The target was a 4-fold beta flower domain-containing protein from Stappiaceae.

Target sequence: MDLFDKNGQPVAYIRDGYLHYWDGTPAAYVQNDAVYSLKRDLVSYLVNGWIIDRSGHAVVFSEDAAGGPMKPGRGMTPLKPFAPLQPIAPLMTLPALRPLQTMNWSRFSLKELLDH

Starting minibinder sequence: NRALEDIRRTFVENGPSEEYARRMVRPMRRILREEDPEDPAFVERAARRFRRALRRNRPPGMDPARQEEIERAALAGFRALLRLQRAAARRRRQ

Modelled complex:
Amino acid sequence: MDLFDKNGQPVAYIRDGYLHYWDGTPAAYVQNDAVYSLKRDLVSYLVNGWIIDRSGHAVVFSEDAAGGPMKPGRGMTPLKPFAPLQPIAPLMTLPALRPLQTMNWSRFSLKELLDH
Amino acid sequence: NRALEDIRRTFVENGPSEEYARRMVRPMRRILREEDPEDPAFVERAARRFRRALRRNRPPGMDPARQEEIERAALAGFRALLRLQRAAARRRRQ
Repeated sequence: MDLFDKNGQPVAYIRDGYLHYWDGTPAAYVQNDAVYSLKRDLVSYLVNGWIIDRSGHAVVFSEDAAGGPMKPGRGMTPLKPFAPLQPIAPLMTLPALRPLQTMNWSRFSLKELLDH
Repeated sequence: NRALEDIRRTFVENGPSEEYARRMVRPMRRILREEDPEDPAFVERAARRFRRALRRNRPPGMDPARQEEIERAALAGFRALLRLQRAAARRRRQ
């Protein structure tokens, strides 16, 4: 699943329970329709093909994303790296409450969201 | 073989097609089956065989710069797999 920012630029992709930057670097875990930092803290949610912040505002979108702000035209994706295996992701705690999705873009970039 | 499956899926994702991905897995499996990982020339010989396979299987109509980029990345990934196979073989001998 490729992820694009509010300018339509490809910023990450999801593969095998990990969120990766395009250099192949793992940046987060993705489980339970939620996003966890590499320290295993819940940081955001995956809703209708969007990653949203705690206020429900859109951070990034996938091709098939629905229910958020107007999607810009998507930029061309780079090659995905032919990288060696990532470990099987650890099991994460289920998220407690999910914010309602809004029609607004978040003030946070994906990187700012994940670096908390 | 999870490493080979990860390489296959990366071929599918980069394109142009699942057919190309299946076509490129065959020479990788053959090389891994036929080459001896304990041979001092293992990585270089297997990598040369794979480079030749990449060139023989270029899909028609693809942008040449994109195709070369895919091939370079795939060869680097296959070399990494070959080094893992060599290390595993050396551990079994000790």

None of these binders was made or assayed; all structures and binding effects are computed predictions.

The first mutant combined Arg9Glu in binder helix 1 with Glu69Asp in helix 4. Arg9 had formed a salt bridge with target Asp16 while lying near the like-charged target Arg15, and Glu69 had rested against target Leu79. With both edits applied, predicted binding was roughly maintained, and the starting design remained the baseline. Glu9 now faced the like charge of Asp16, Asp69 only grazed Leu79, and binder Ala80 gained contact with target Pro84. Reversing the charge probably traded one repulsion for another.

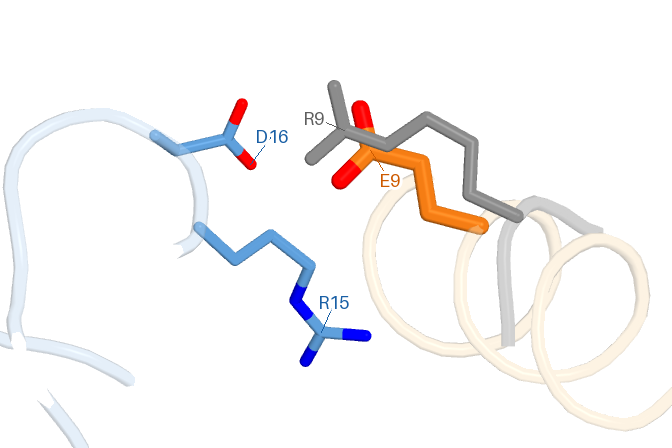
Arg9Glu beside target Arg15 and Asp16, with the old side chain gray, the new one orange and target residues blue. Throughout, dashed lines are the polar contacts of just the one model drawn; a bond that most other predictions lack is treated as absent in the text.

Phe11Tyr and Glu13Asp were paired in helix 1. Phe11 had packed against target Phe82, while Glu13 had formed a salt bridge with target Arg15 and leaned on target Lys80. Carrying these edits, the mutant was predicted to bind more weakly than the baseline and was dropped. It could not be placed reliably on the target, and the effects of the added hydroxyl and the shorter acid could not be separated.

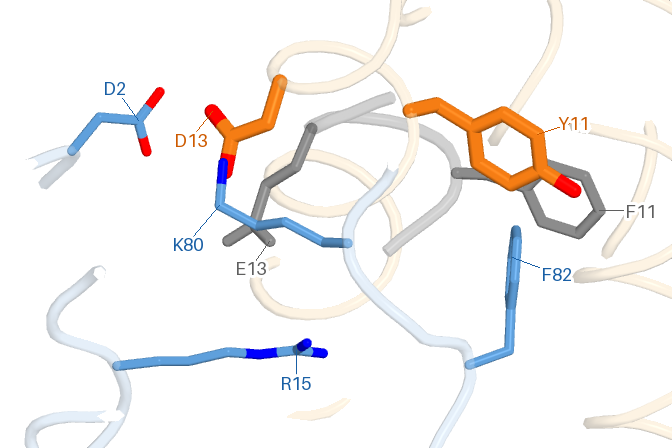
Glu13Asp and Phe11Tyr overlaid on the baseline pose, with target Asp2, Arg15, Lys80 and Phe82.

Ile7Phe enlarged a helix 1 side chain that had touched target Phe82. This mutant underperformed the baseline in predicted binding, so Ile7 stayed. Its binding mode was uncertain, leaving no contacts to explain why the ring fared worse in this sequence.

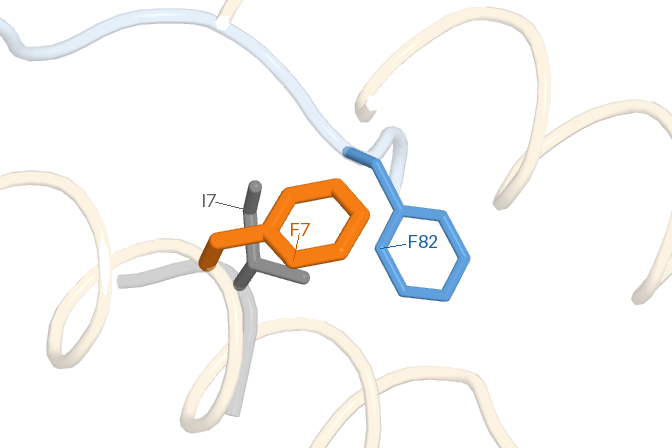
Ile7Phe overlaid on the baseline pose, with target Phe82.

Arg2Phe altered the start of helix 1, where the arginine had lain against target Leu85 and hydrogen-bonded to the backbone of target Gln86. The edit yielded a looser binder in the prediction and was discarded. No dependable complex emerged, but a phenylalanine side chain cannot donate a hydrogen bond, which may account for the loss.

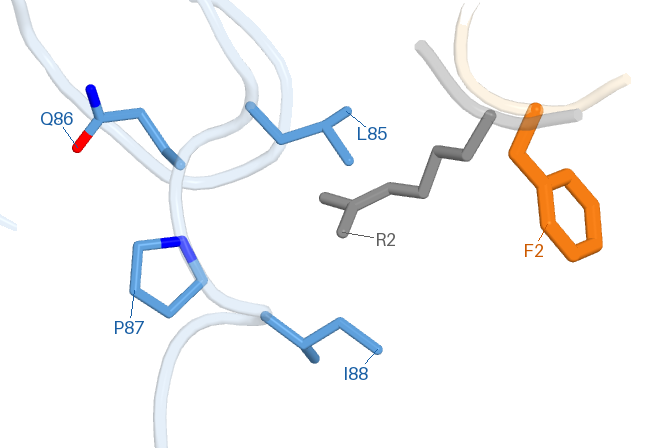
Arg2Phe overlaid on the baseline pose, with target Leu85, Gln86, Pro87 and Ile88.

Glu13Asn put a shorter, neutral amide in place of the helix 1 acid that had paired with target Arg15 and touched target Lys80. It appeared to impair modelled binding and was not kept. Although the mutant's position on the target was unresolved, losing a negative charge beside two basic residues was a plausible cause.

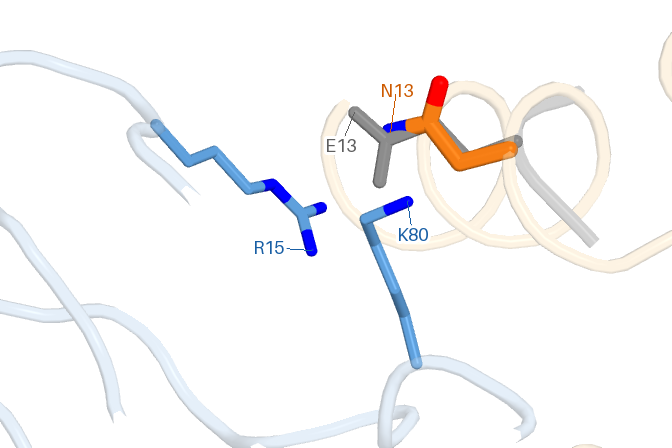
Glu13Asn overlaid on the baseline pose, with target Arg15 and Lys80.

Ala74Pro changed a helix 4 residue whose methyl group had met target Phe82. With this edit applied, computed binding was reduced, and the baseline stood. The model gave no trustworthy arrangement of the two chains. Proline lacks the backbone amide hydrogen that a helix relies on, so it may have distorted this part of the binding surface.

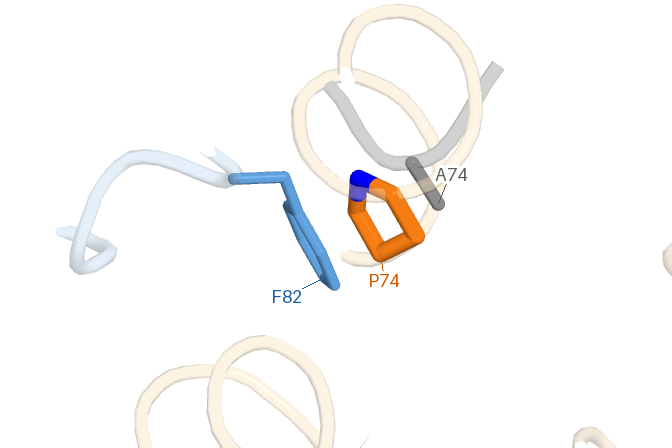
Ala74Pro overlaid on the baseline pose, with target Phe82.

Phe11Gly removed the helix 1 ring that had rested on target Phe82. Carrying glycine there, the mutant was expected to be a weaker binder than the baseline and was set aside. Its contacts could not be assigned with confidence. Glycine offers no side chain to bury and tends to destabilize helices, and either effect could have contributed.

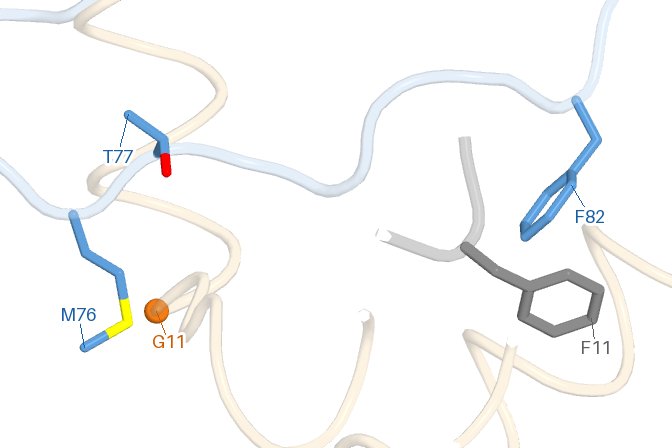
Phe11Gly overlaid on the baseline pose, with target Met76, Thr77 and Phe82.

Asp6Asn and Arg9Gln in helix 1 came together with Ala73Ser in helix 4. Asp6 had touched target Leu85 near the like-charged target Asp16, Arg9 had paired with Asp16 close to target Arg15, and Ala73 had contacted target Phe82. This mutant outperformed the baseline in predicted binding and replaced it. Asn6 and Gln9 only brushed Arg15 and Asp16, with Asn6 also skimming target Ala83 and Pro84. Ser73 stayed against Phe82, and binder Arg2 gained contact with target Ile88. The neutral amides may have helped by removing two repulsions at the price of one salt bridge, although no single edit could be credited.

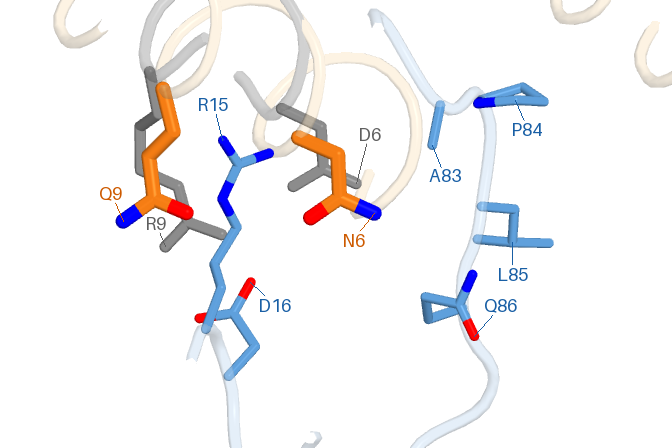
Asp6Asn and Arg9Gln with target Arg15, Asp16, Ala83, Pro84, Leu85 and Gln86.

Thr10Ile in binder helix 1 was combined with Ala80Ser in helix 4. Thr10 had hydrogen-bonded to target Arg15 and packed against target Lys80 and Phe82, whereas binder Ala80 had scarcely reached target Pro84. The pair yielded a far looser predicted binder and was rejected. No reliable binding mode was found. Losing the well-connected threonine hydroxyl seemed the likelier cause, but neither edit was tried alone.

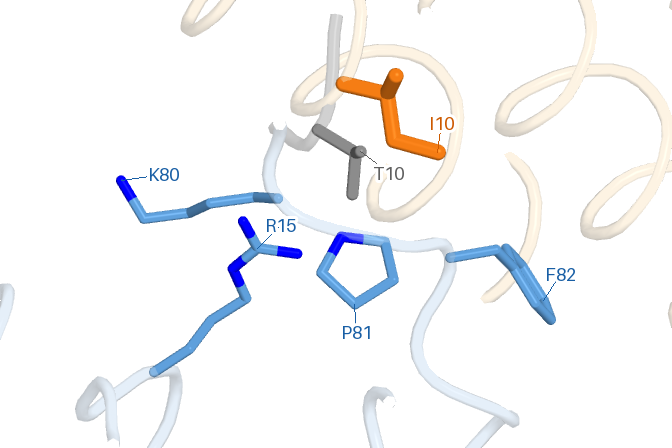
Thr10Ile with target Arg15, Lys80, Pro81 and Phe82.

Ala74Leu placed a larger hydrophobic side chain where the helix 4 alanine had met target Phe82. It appeared to impair computed binding severely, and alanine was retained. The geometry of the complex was uncertain. Taken with the proline result, this suggested that the close approach to Phe82 suited a small residue that favors a helix.

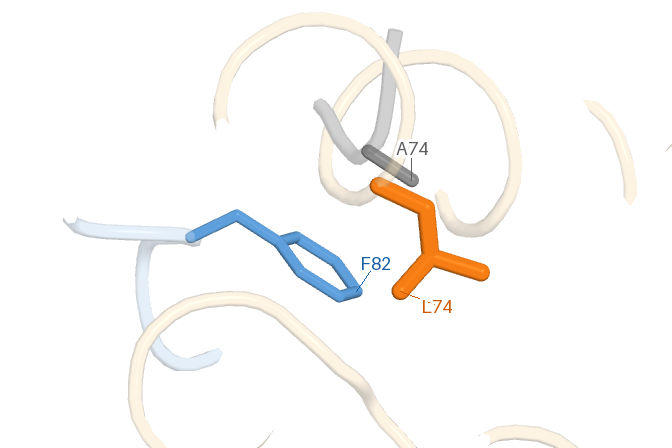
Ala74Leu overlaid on the baseline pose, with target Phe82.

Glu13Gln converted the helix 1 acid, which in this baseline formed salt bridges with both target Arg15 and Lys80, into an amide. The mutant fell far short of the baseline in predicted binding and was dropped. It had no well-defined placement on the target. Because glutamine preserves the length of glutamate, the result pointed to the missing charge, as the asparagine mutant had.

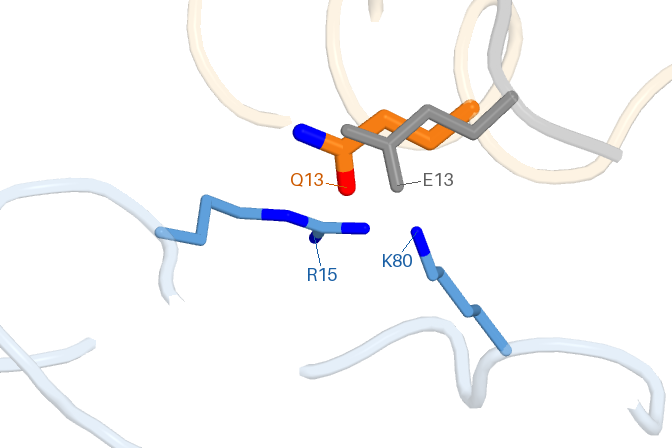
Glu13Gln overlaid on the baseline pose, with target Arg15 and Lys80.

Arg2Ala and Asn14Glu in helix 1 were joined by Glu69Asp in helix 4. Arg2 had contacted target Leu85, Ile88 and the Gln86 backbone. Asn14 had lain against target Leu79 and Lys80, hydrogen-bonding to the latter's backbone, and Glu69 had also touched Leu79. With all three applied, predicted binding was greatly reduced, and none was kept. The complex could not be modelled confidently. Both hydrogen bonds to the target backbone may have been lost, but the damage could not be traced to one edit.

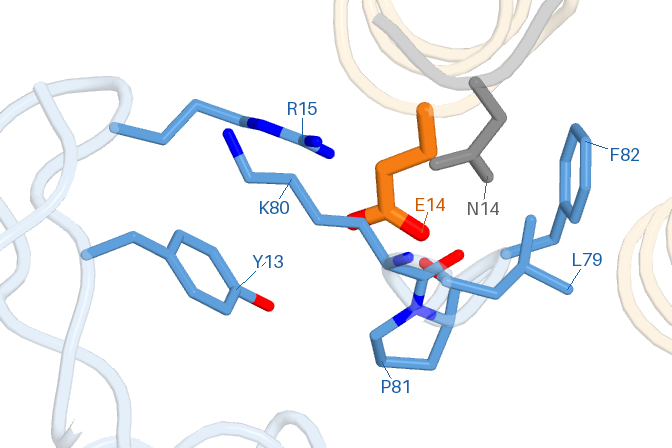
Asn14Glu overlaid on the baseline pose, with target Tyr13, Arg15, Leu79, Lys80, Pro81 and Phe82.

Ile7Phe was then made in the baseline carrying Asn6, Gln9 and Ser73, where Ile7 of helix 1 still touched target Phe82. Carrying this edit, the mutant was predicted to be a stronger binder and became the baseline. Phe7 packed against Phe82, and binder Asn6 gained contact with target Leu85. Contact between the two aromatic rings plausibly helped. Since the same edit had lowered predicted binding in the starting design, its value apparently depended on the three intervening edits, for reasons the contacts did not reveal.

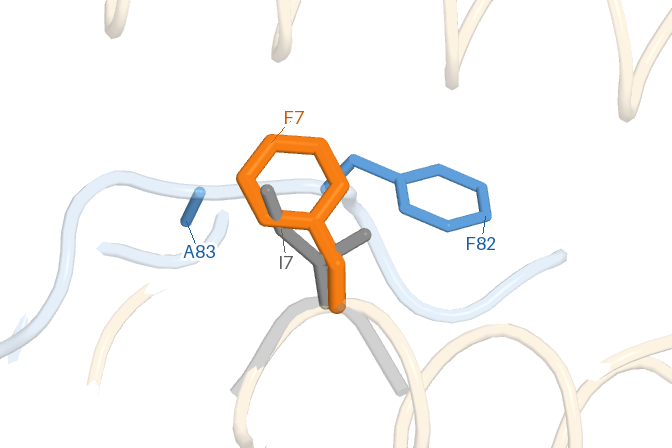
Ile7Phe with target Phe82 and Ala83.

Asn14Leu exchanged a helix 1 amide for a hydrocarbon of similar size. Asn14 had touched target Leu79 and Lys80 and hydrogen-bonded to the Lys80 backbone. The edit yielded a much looser binder in the prediction and was discarded. No credible placement was obtained. Leucine, like the glutamate tried earlier, lacks a side-chain hydrogen-bond donor, so the bond to the backbone probably mattered more than extra hydrophobic surface.

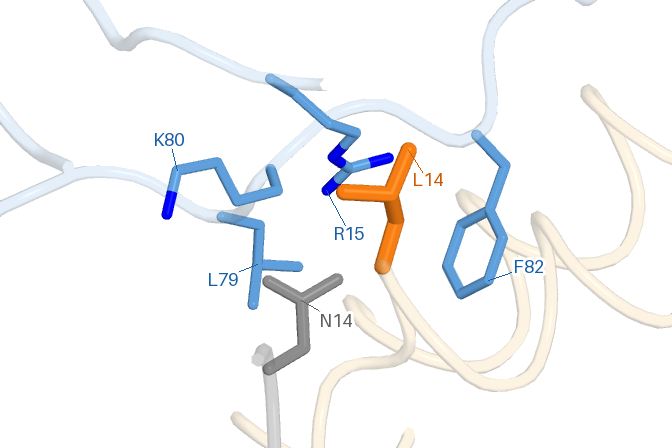
Asn14Leu overlaid on the baseline pose, with target Arg15, Leu79, Lys80 and Phe82.

Ile70Gln introduced a polar side chain in helix 4, where isoleucine had rested against target Leu79 and Phe82. It appeared to improve modelled binding and was carried forward. Gln70 kept both contacts, while binder Ser73 switched from packing against Phe82 to hydrogen-bonding with its backbone. The unbranched glutamine may have preserved the packing while letting the target loop settle within reach of the serine hydroxyl.

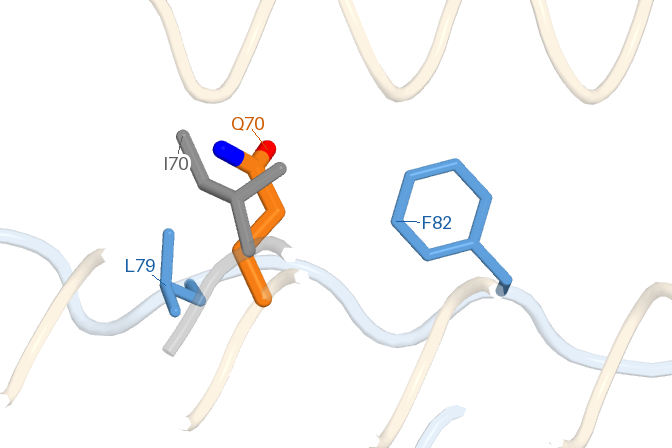
Ile70Gln with target Leu79 and Phe82.

Glu13Asp in helix 1 was combined with Glu69Ala in helix 4. Glu13 had formed salt bridges with target Arg15 and Lys80 but also lay near the like-charged target Asp2, and Glu69 had leaned on target Leu79. This mutant surpassed the baseline in predicted binding, and both edits were kept. Asp13 retained both salt bridges and the packing against Lys80 without approaching Asp2, while Ala69 made only marginal contact with Leu79. The shorter acid may have kept the attraction and shed a repulsion. Its contribution was not isolated, however, and it had earlier accompanied Phe11Tyr in a weaker predicted binder.

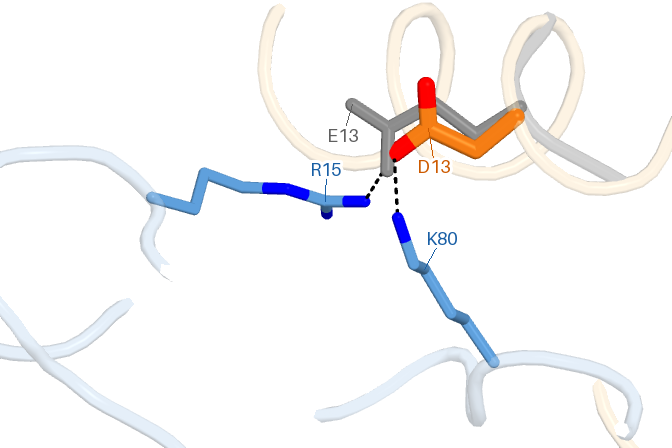
Glu13Asp with target Arg15 and Lys80.

This last mutant was the best design overall, with a confidently modelled interface and far better predicted binding than the start. It carried Asp6Asn, Ile7Phe, Arg9Gln, Glu13Asp, Glu69Ala, Ile70Gln and Ala73Ser.

Final sequence: NRALENFRQTFVDNGPSEEYARRMVRPMRRILREEDPEDPAFVERAARRFRRALRRNRPPGMDPARQEAQERSALAGFRALLRLQRAAARRRRQ

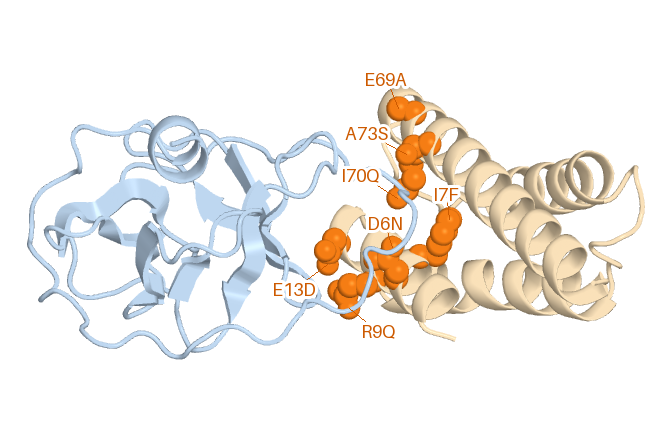
The final complex, with the target pale blue, the binder pale orange and side chains that differ from the start as orange spheres.

Overall, the predictions favored a binder whose helices 1 and 4 held the target loop from Leu79 to Ile88 and surrounded its Phe82. The preferred binder residues around that ring were phenylalanines at positions 7 and 11, threonine at 10, glutamine at 70 and a small alanine at 74, although Phe7 helped only after other edits. Hydrogen bonds to the loop's backbone complemented this packing, linking binder Arg2, Asn6, Asn14 and Ser73 to target Gln86, Ala83, Lys80 and Phe82, respectively. Binder Asn14, Arg66 and Gln70 covered target Leu79, where a long side chain at binder position 69 appeared dispensable.

For charge, the predictions favored an acid at binder position 13, facing target Arg15 and Lys80, and neutral amides at 6 and 9, beside the oppositely charged target pair Arg15 and Asp16. In the final model, Arg15 also hydrogen-bonded to binder Asn6 and Thr10 and rested against Gln9. The predictions disfavored neutralizing binder position 13, stripping the ring from 11, placing proline or leucine at 74, and trading the hydrogen-bonding side chains at 2, 14 and probably 10 for hydrophobic ones.